These notes follow a nanobody designed against RfaH, a bacterial transcription antitermination protein. The effects on binding described here are computed predictions, as are the structures; nothing was measured. Residues are numbered sequentially along each chain, so the nanobody numbers do not follow an antibody scheme.

Target, RfaH: MESWYLVVCKPRQEERAQVNLKNQGIASFFPKLTTEKLVKGRRTVKQSALFPGYVFVCLEAENGNFFAVKNTRGVSGFVTYGAAYQRVPVELINQLKAERSHSHESQVPKNGDLVSVNNESFKNIDAIYKEPDGDMRSILFINLLNKQIEISVSNQAISKI

Starting nanobody: QVQLVESGGGLVQAGGSLRLSCAASGYTSSILAMGWFRQAPGKEREGVAAMNSLTGFTVYADSVKGRFTISRDKGKNTVYLQMDSLKPEDTATYYCAALYIDSESGLSLQWGQGTQVTVSS

Co-folded model of the target and the binder:
């Protein structure tokens, strides 16, 4: 039977701890503040811990590798209650996963957003954002001759209105 | 068990400032982190700022970084959110939250009642 536990790590080391735990086959979770940004036209996701210095780990209560977690680079130890590791109710994990922190502030257009296109072919034309077209481009809807058509443009040609 | 009471919300013009307070009471020594969330009408609740109660380390959503500051008093288990250079898009109900250990329920997340912040242009 698997249970959730809370581990302490150094601030800003939460993702590193999660990667190191994943490499050992140990499931982990931390709620995030996520901003998707365009950096030089490239779509980049940035994440920071909503509760800095804490990562949730999932281990079997009887056969879980608590020693491996405790000795993982980036992990300082488990949160305890008395002599036991503090268990985390699955209901709290579900609540934290349901919180929408990764889409609260998007610097990247989403499906349906009104945007302006400015490139060699289109000078400040209004368009509706459809979807990414890889990391550097996006698909938009424009109205041309009373028809809606799809175009692909460089992310650097798009301005969110 | 921990109780949270927010205060300090109100109506302010764009460019203005407000300071929110969240007073924690009860078994406050079991608090591991405190933070601020906000919810605008028709939107999902989002994280704004948080503080690790053991280390004092803070994080901010990019939308408020440089404008908002989370802090706390040393002896009163009160967390503040100083909000400067307010914009109409900051309009929301602001909630305080605390992650804490409860001896009967285990690790728990407590929410305050919320305080309204309205920024007019």
């Amino acid at each position: 039977m698997e249970s959730w536990y809370l581990v302490v790590c150094k601030p800003r080391q939460e993702e590193r701890a999660q990667v190191n735990l994943k490499n050992q086959g140990i499931a982990s979770f931390f709620p995030k503040l996520t901003t998707e940004k365009l950096v030089k036209g490239r779509r980049t996701v940035k994440q920071s811990a909503l509760f800095p210095g804490y990562v949730f780990v999932c281990l079997e209560a009887e056969n879980g590798n608590f020693f491996a977690v405790k000795n993982t680079r980036g992990v300082s130890g488990f949160v305890t209650y008395g002599a036991a590791y503090q268990r985390v109710p699955v209901e709290l994990i579900n609540q934290l996963k349901a919180e929408r922190s990764h889409s609260h502030e998007s610097q990247v257009p989403k499906n349906g957003d009104l945007v302006s296109v400015n490139n060699e072919s289109f000078k400040n034309i209004d368009a509706i954002y459809k979807e990414p077209d890889g990391d550097m481009r996006s698909i938009l809807f424009i109205n041309l001759l009373n028809k809606q058509i799809e175009i692909s443009v460089s992310n650097q040609a798009i301005s969110k209105i | 068990q921990v109780q949270l009471v927010e205060s300090g919300g109100g109506l302010v013009q764009a460019g203005g400032s407000l300071r929110l307070s969240c007073a924690a009471s009860g078994y406050t020594s079991s608090i591991l982190a405190m933070g601020w969330f906000r919810q605008a009408p028709g939107k999902e609740r989002e994280g704004v700022a948080a503080m690790n109660s053991l280390t004092g380390f803070t994080v901010y959503a990019d939308s408020v970084k440089g404008r908002f500051t989370i802090s706390r008093d040393k002896g009163k288990n009160t967390v503040y959110l100083q909000m400067d250079s307010l914009k109409p898009e900051d309009t929301a109900t602001y909630y305080c939250a605390a992650l804490y250990i409860d001896s009967e329920s285990g690790l728990s997340l407590q929410w305050g009642q919320g305080t309204q912040v309205t920024v007019s242009s």

The site on RfaH combined a greasy surface with a charged rim. Target residues L6, F51, P52, Y54, F56, V88 and L92 offered hydrophobic and aromatic contacts, while K37, E99 and E105 supplied charge. In the starting model, binder L32 (CDR1) made a backbone H-bond to target Y54 and packed against its ring. In CDR2, the side chain of N52 H-bonded to the backbone of target P52, and F57 lay against P11, R12 and P52. In CDR3, L99 and L109 met F51, I101 met Y81 and Q86, and L107 sat among L6, F56, V88 and L92. Framework residues R45 and D62 formed salt bridges with target E99 and K37. This was the first parent sequence.

The variant L32I/L109E changed CDR1 and CDR3 together. It was far less likely to bind than the parent sequence, by the model, and was not carried forward. In the parent, L32 lay on target Y54 and L109 on target F51. The model could not place the variant reliably, so its new contacts are unknown. A plausible reason is the negative charge that E109 would bring to a hydrophobic contact, though L32I may have contributed.

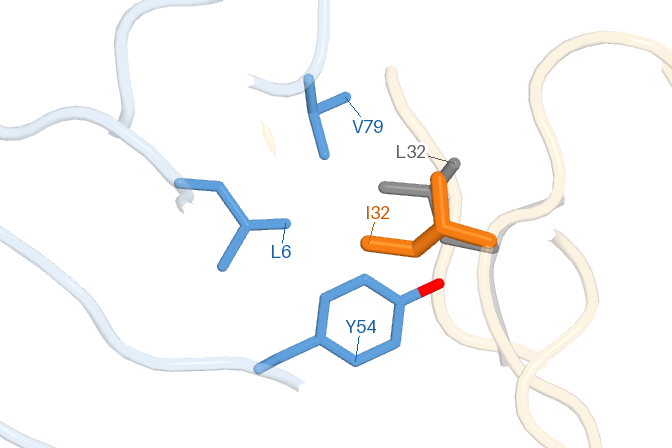
Close-up of L32I, with the old side chain in gray, the new one in orange and target residues L6, Y54 and V79 in blue. In every panel, a dashed line is a polar contact in that particular model; only those that persist from model to model count as bonds in the text.

The variant A33P/L109Y returned to position 109 and added a CDR1 change. It was predicted to impair binding severely, and the parent sequence stayed in place. A33 had only brushed target F51 and Y54, while L109 had packed on F51. No dependable arrangement emerged for P33 or Y109. Tyrosine is bulkier and more polar than leucine, which may have suited this spot poorly; proline's rigidity in CDR1 is an equally open suspect.

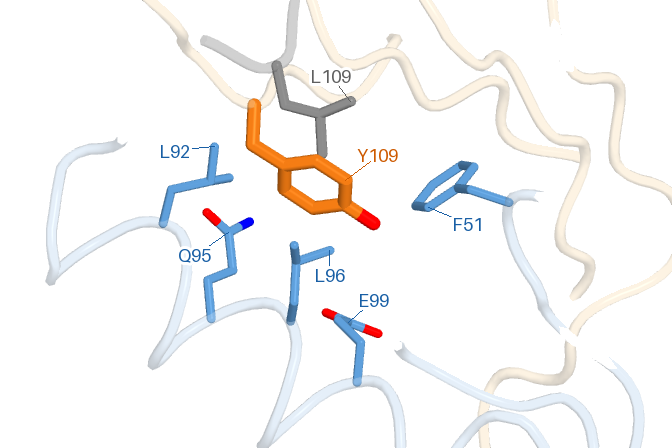
Close-up of L109Y with target residues F51, L92, Q95, L96 and E99.

The variant N52S/L107F paired a CDR2 change with one in CDR3. It was strongly disfavored by the calculation, so the parent sequence was kept. N52 had held the backbone of target P52 through its side chain and packed on Y54; L107 had filled the patch formed by L6, F56, V88 and L92. Serine is shorter than asparagine and phenylalanine bulkier than leucine, so either could have disturbed its contact. The variant's placement was too uncertain to say which did.

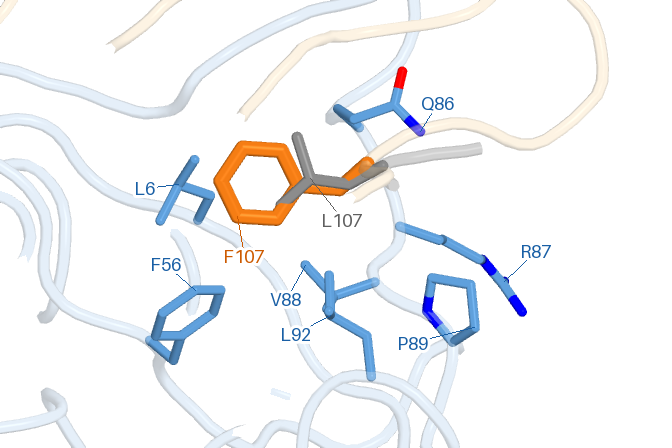
Close-up of L107F laid onto the parent's pose, with target residues L6, F56, Q86, R87, V88, P89 and L92.

The variant N52D/S103T tested another side chain at position 52, alongside a CDR3 change. It was predicted to weaken binding by a large margin and was set aside. D52 would replace a neutral amide with a negative charge where N52 had met the backbone of P52, a likely source of trouble. S103 had packed on target Y81, and threonine there is only slightly larger. With both residues changed and neither confidently placed, the blame cannot be divided.

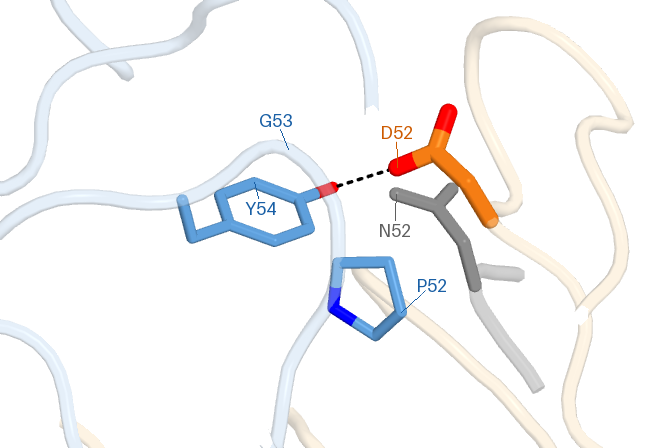
Close-up of N52D with target residues P52, G53 and Y54.

The variant V59K/L107V changed CDR2 and CDR3. It was expected to reduce affinity, plainly but less drastically than the previous variant, and the parent sequence was retained. Here the new contacts could be read. K59 still packed on target P52, as V59 had. V107 kept L6 and V88 but lost F56 and L92, while gaining a backbone-to-backbone H-bond with R87. Elsewhere, L109 gained a contact with L92 and S103 lost Y81. The shorter valine probably filled the patch less well, although V59K was not tested separately.

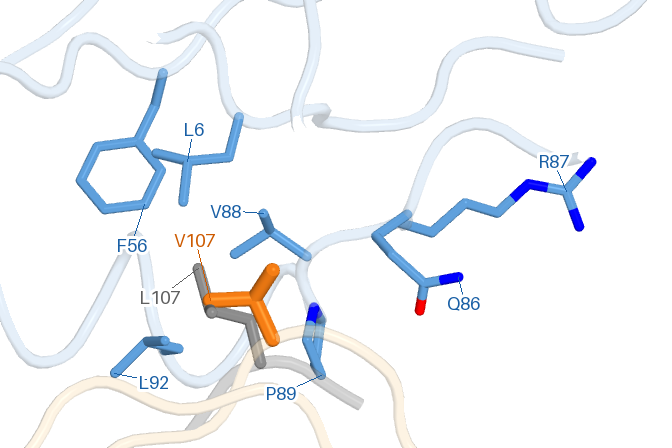
Close-up of L107V with target residues L6, F56, Q86, R87, V88, P89 and L92.

The variant L54I/L107F brought phenylalanine back to position 107 with a different partner. It was less likely to bind, by the model, and the parent sequence remained unchanged. Binder L54 had made only a glancing contact with target Y54, whereas L107 had been well buried against the target. Phenylalanine's bulk may again have fitted that patch poorly, but the uncertain pose leaves this as an inference.

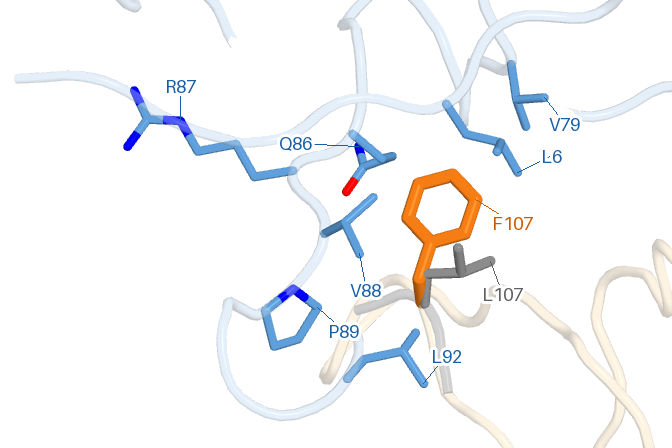
Close-up of L107F with target residues L6, V79, Q86, R87, V88, P89 and L92.

The variant F57S/L99F removed an aromatic ring from CDR2 and added one to CDR3. It was predicted to impair binding, and the parent sequence went forward. F57 had covered P11, R12 and P52 on the target, a surface that small, polar serine would cover less fully. L99 had packed on target F51, and how F99 would sit there was unclear. The loss belongs to the pair.

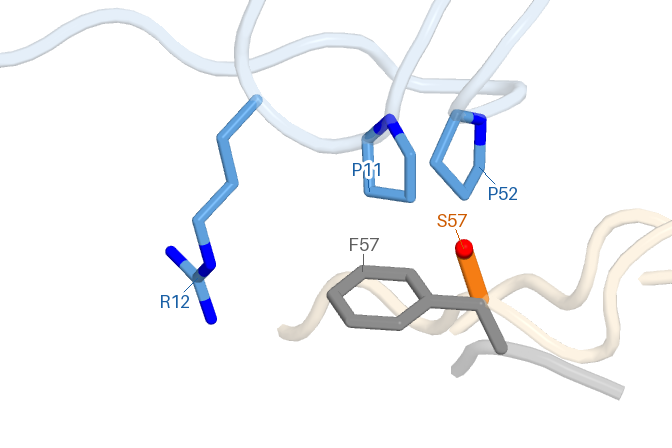
Close-up of F57S with target residues P11, R12 and P52.

The variant L32F/A33G altered two neighbors in CDR1. It was heavily disfavored by the calculation and was not adopted. L32 had contributed both its backbone H-bond to Y54 and hydrophobic packing; A33 had touched F51 and Y54 only lightly. F32 would be bulkier, and G33 would remove even alanine's small side chain. Either could have mattered, and the model offered no trustworthy pose to separate them.

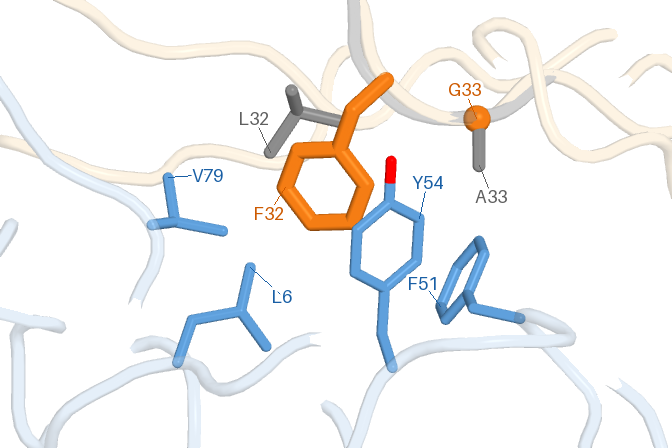
Close-up of L32F and A33G laid onto the parent's pose, with target residues L6, F51, Y54 and V79.

The variant A33L/L54R enlarged one CDR1 side chain and put a positive charge in CDR2. It was predicted to improve binding and became the new parent sequence. L33 now packed on target F51 and Y54, where A33 had barely reached, and binder R54 packed on target Y54. L109 exchanged its contact with F51 for one with L92. The larger side chains probably covered the aromatic surface better, but the gain belongs to both changes together.

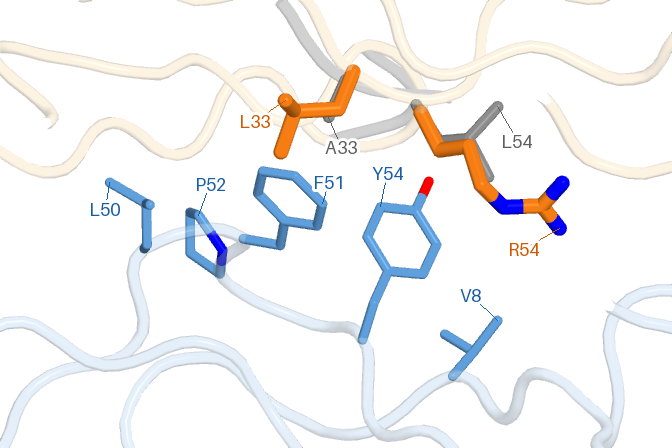
Close-up of A33L and L54R with target residues V8, L50, F51, P52 and Y54.

The variant R54L/E104S restored leucine at position 54 while keeping L33, and also changed CDR3. It was expected to reduce affinity, so the parent sequence kept R54 and E104. L54 fell back to slight contact with V8 and Y54. L32 gained V79, while L109 lost L92. Residue 104 had no steady target contact before or after. The weaker contact at position 54 is therefore the more visible explanation, though E104S cannot be excluded.

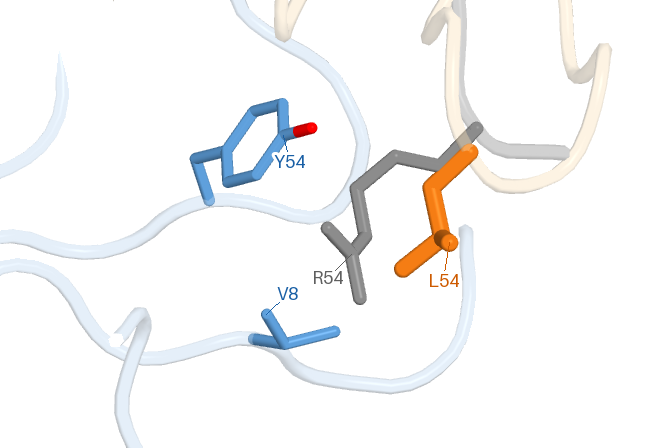
Close-up of R54L with target residues V8 and Y54.

The variant F57N/L107M changed CDR2 and CDR3. It was predicted to strengthen binding by a large margin and became the parent sequence. N57 kept P11 but gave up R12 and P52. M107 kept L6, V88 and L92 while losing F56. Elsewhere, V59 gained L50 and the backbone of G106 gained an H-bond to Q86; S103 lost Y81 and L109 lost L92. Methionine is flexible and still hydrophobic, which may have helped it suit the patch, but these mixed contacts do not fully explain so large a gain.

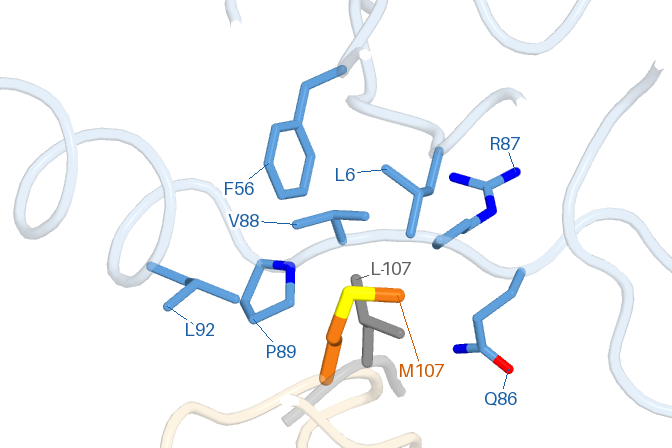
Close-up of L107M with target residues L6, F56, Q86, R87, V88, P89 and L92.

The variant R54L/V59L made two hydrophobic substitutions in CDR2. It was far less likely to bind, by the model, and was rejected. R54 was by now only lightly touching V8, Y54 and V79, while V59 packed on L50 and P52. Leucine is larger than valine, so crowding at position 59 is possible. The loss of arginine's charge is another candidate, and the unsettled pose does not decide between them.

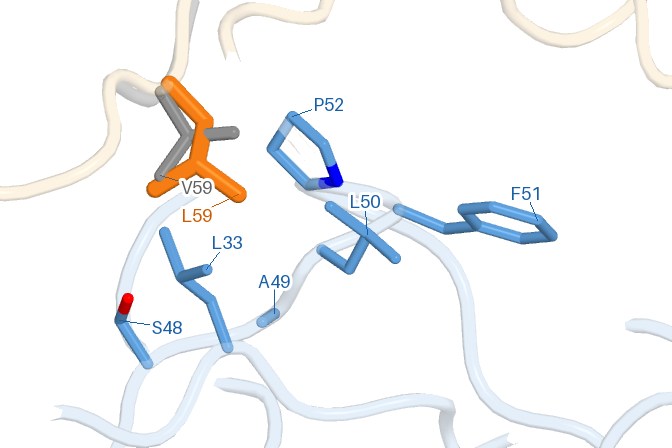
Close-up of V59L laid onto the parent's pose, with target residues L33, S48, A49, L50, F51 and P52.

The variant A50S/L99H made two positions more polar. It was predicted to impair binding greatly, leaving the parent sequence intact. A50 had grazed L50 and P52; L99 had packed on F51. Histidine is more polar than leucine and may have been a poorer match for that hydrophobic contact. A50S remains a possible contributor.

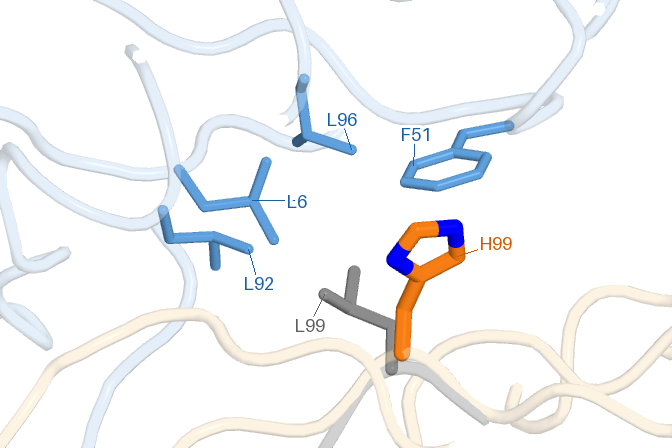
Close-up of L99H laid onto the parent's pose, with target residues L6, F51, L92 and L96.

The variant S103Q/G106S changed two CDR3 positions. It was strongly disfavored by the calculation and was discarded. S103 had only a light contact with Y81, while G106 made a backbone H-bond to Q86. Both replacements are larger, and added bulk may have upset the loop. No reliable pose showed whether that H-bond survived.

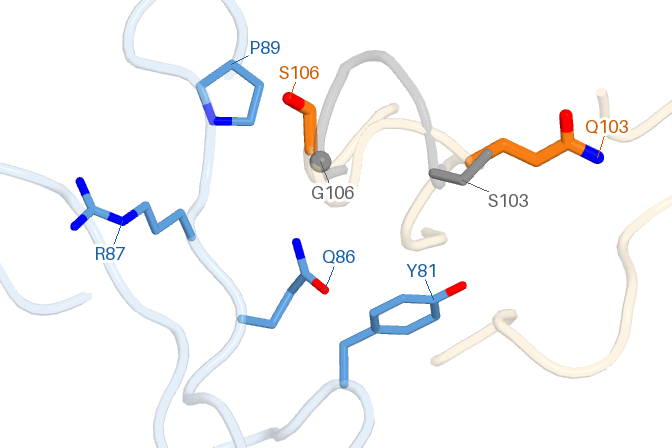
Close-up of G106S and S103Q laid onto the parent's pose, with target residues Y81, Q86, R87 and P89.

The variant L99P/L109M changed two hydrophobic positions in CDR3. It was predicted to weaken binding substantially, and the parent sequence was kept. L99 had packed on F51, and L109 had lightly touched F51, L92, Q95 and L96. Proline is more rigid than leucine and may have disturbed the loop. M109 stayed hydrophobic, so polarity does not readily explain this result.

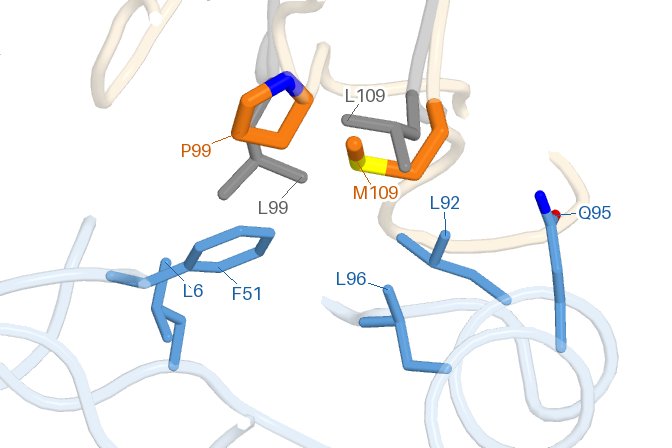
Close-up of L109M and L99P laid onto the parent's pose, with target residues F51, L92, Q95, L96 and L6.

The best design overall was therefore the parent sequence that carried A33L, L54R, F57N and L107M. It was predicted to bind far better than the starting nanobody.

Final nanobody: QVQLVESGGGLVQAGGSLRLSCAASGYTSSILLMGWFRQAPGKEREGVAAMNSRTGNTVYADSVKGRFTISRDKGKNTVYLQMDSLKPEDTATYYCAALYIDSESGMSLQWGQGTQVTVSS

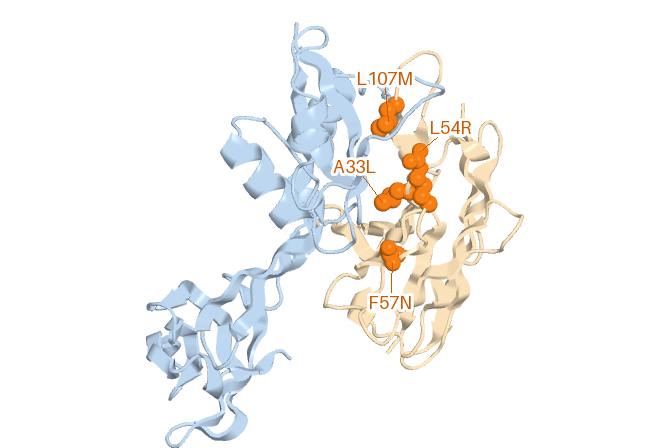
The whole final complex, with the target in pale blue, the binder in pale orange and the side chains that differ from the start as orange spheres.

What does this target want from a binder? Around target F51 and Y54, the predictions favor leucine at positions 32 and 33, with arginine at 54. Isoleucine and phenylalanine at 32, and proline and glycine at 33, appeared only in losing pairs. Asparagine at 52 is worth keeping for its side-chain H-bond to the backbone of P52; serine and aspartate both came with large predicted losses.

Position 107 needs a flexible hydrophobic side chain facing L6, V88 and L92. Methionine was in the strongly favored pair, while phenylalanine and valine were in disfavored ones. At 57, asparagine is favored alongside M107, but its separate value is unknown. Leucine remains the safer choice at 99 and 109, valine at 59, alanine at 50, serine at 103 and glycine at 106, because every replacement tried there came in a losing pair.

The salt bridges from R45 to E99 and from D62 to K37 persisted in the final model. Neither binder residue was varied, so keeping them is sensible but untested. The main things to avoid are charge or extra polarity against the F51 surface, a poor fit at 107, and needless changes to the CDR3 loop. Since every variant joined two changes, these are leads to test one at a time.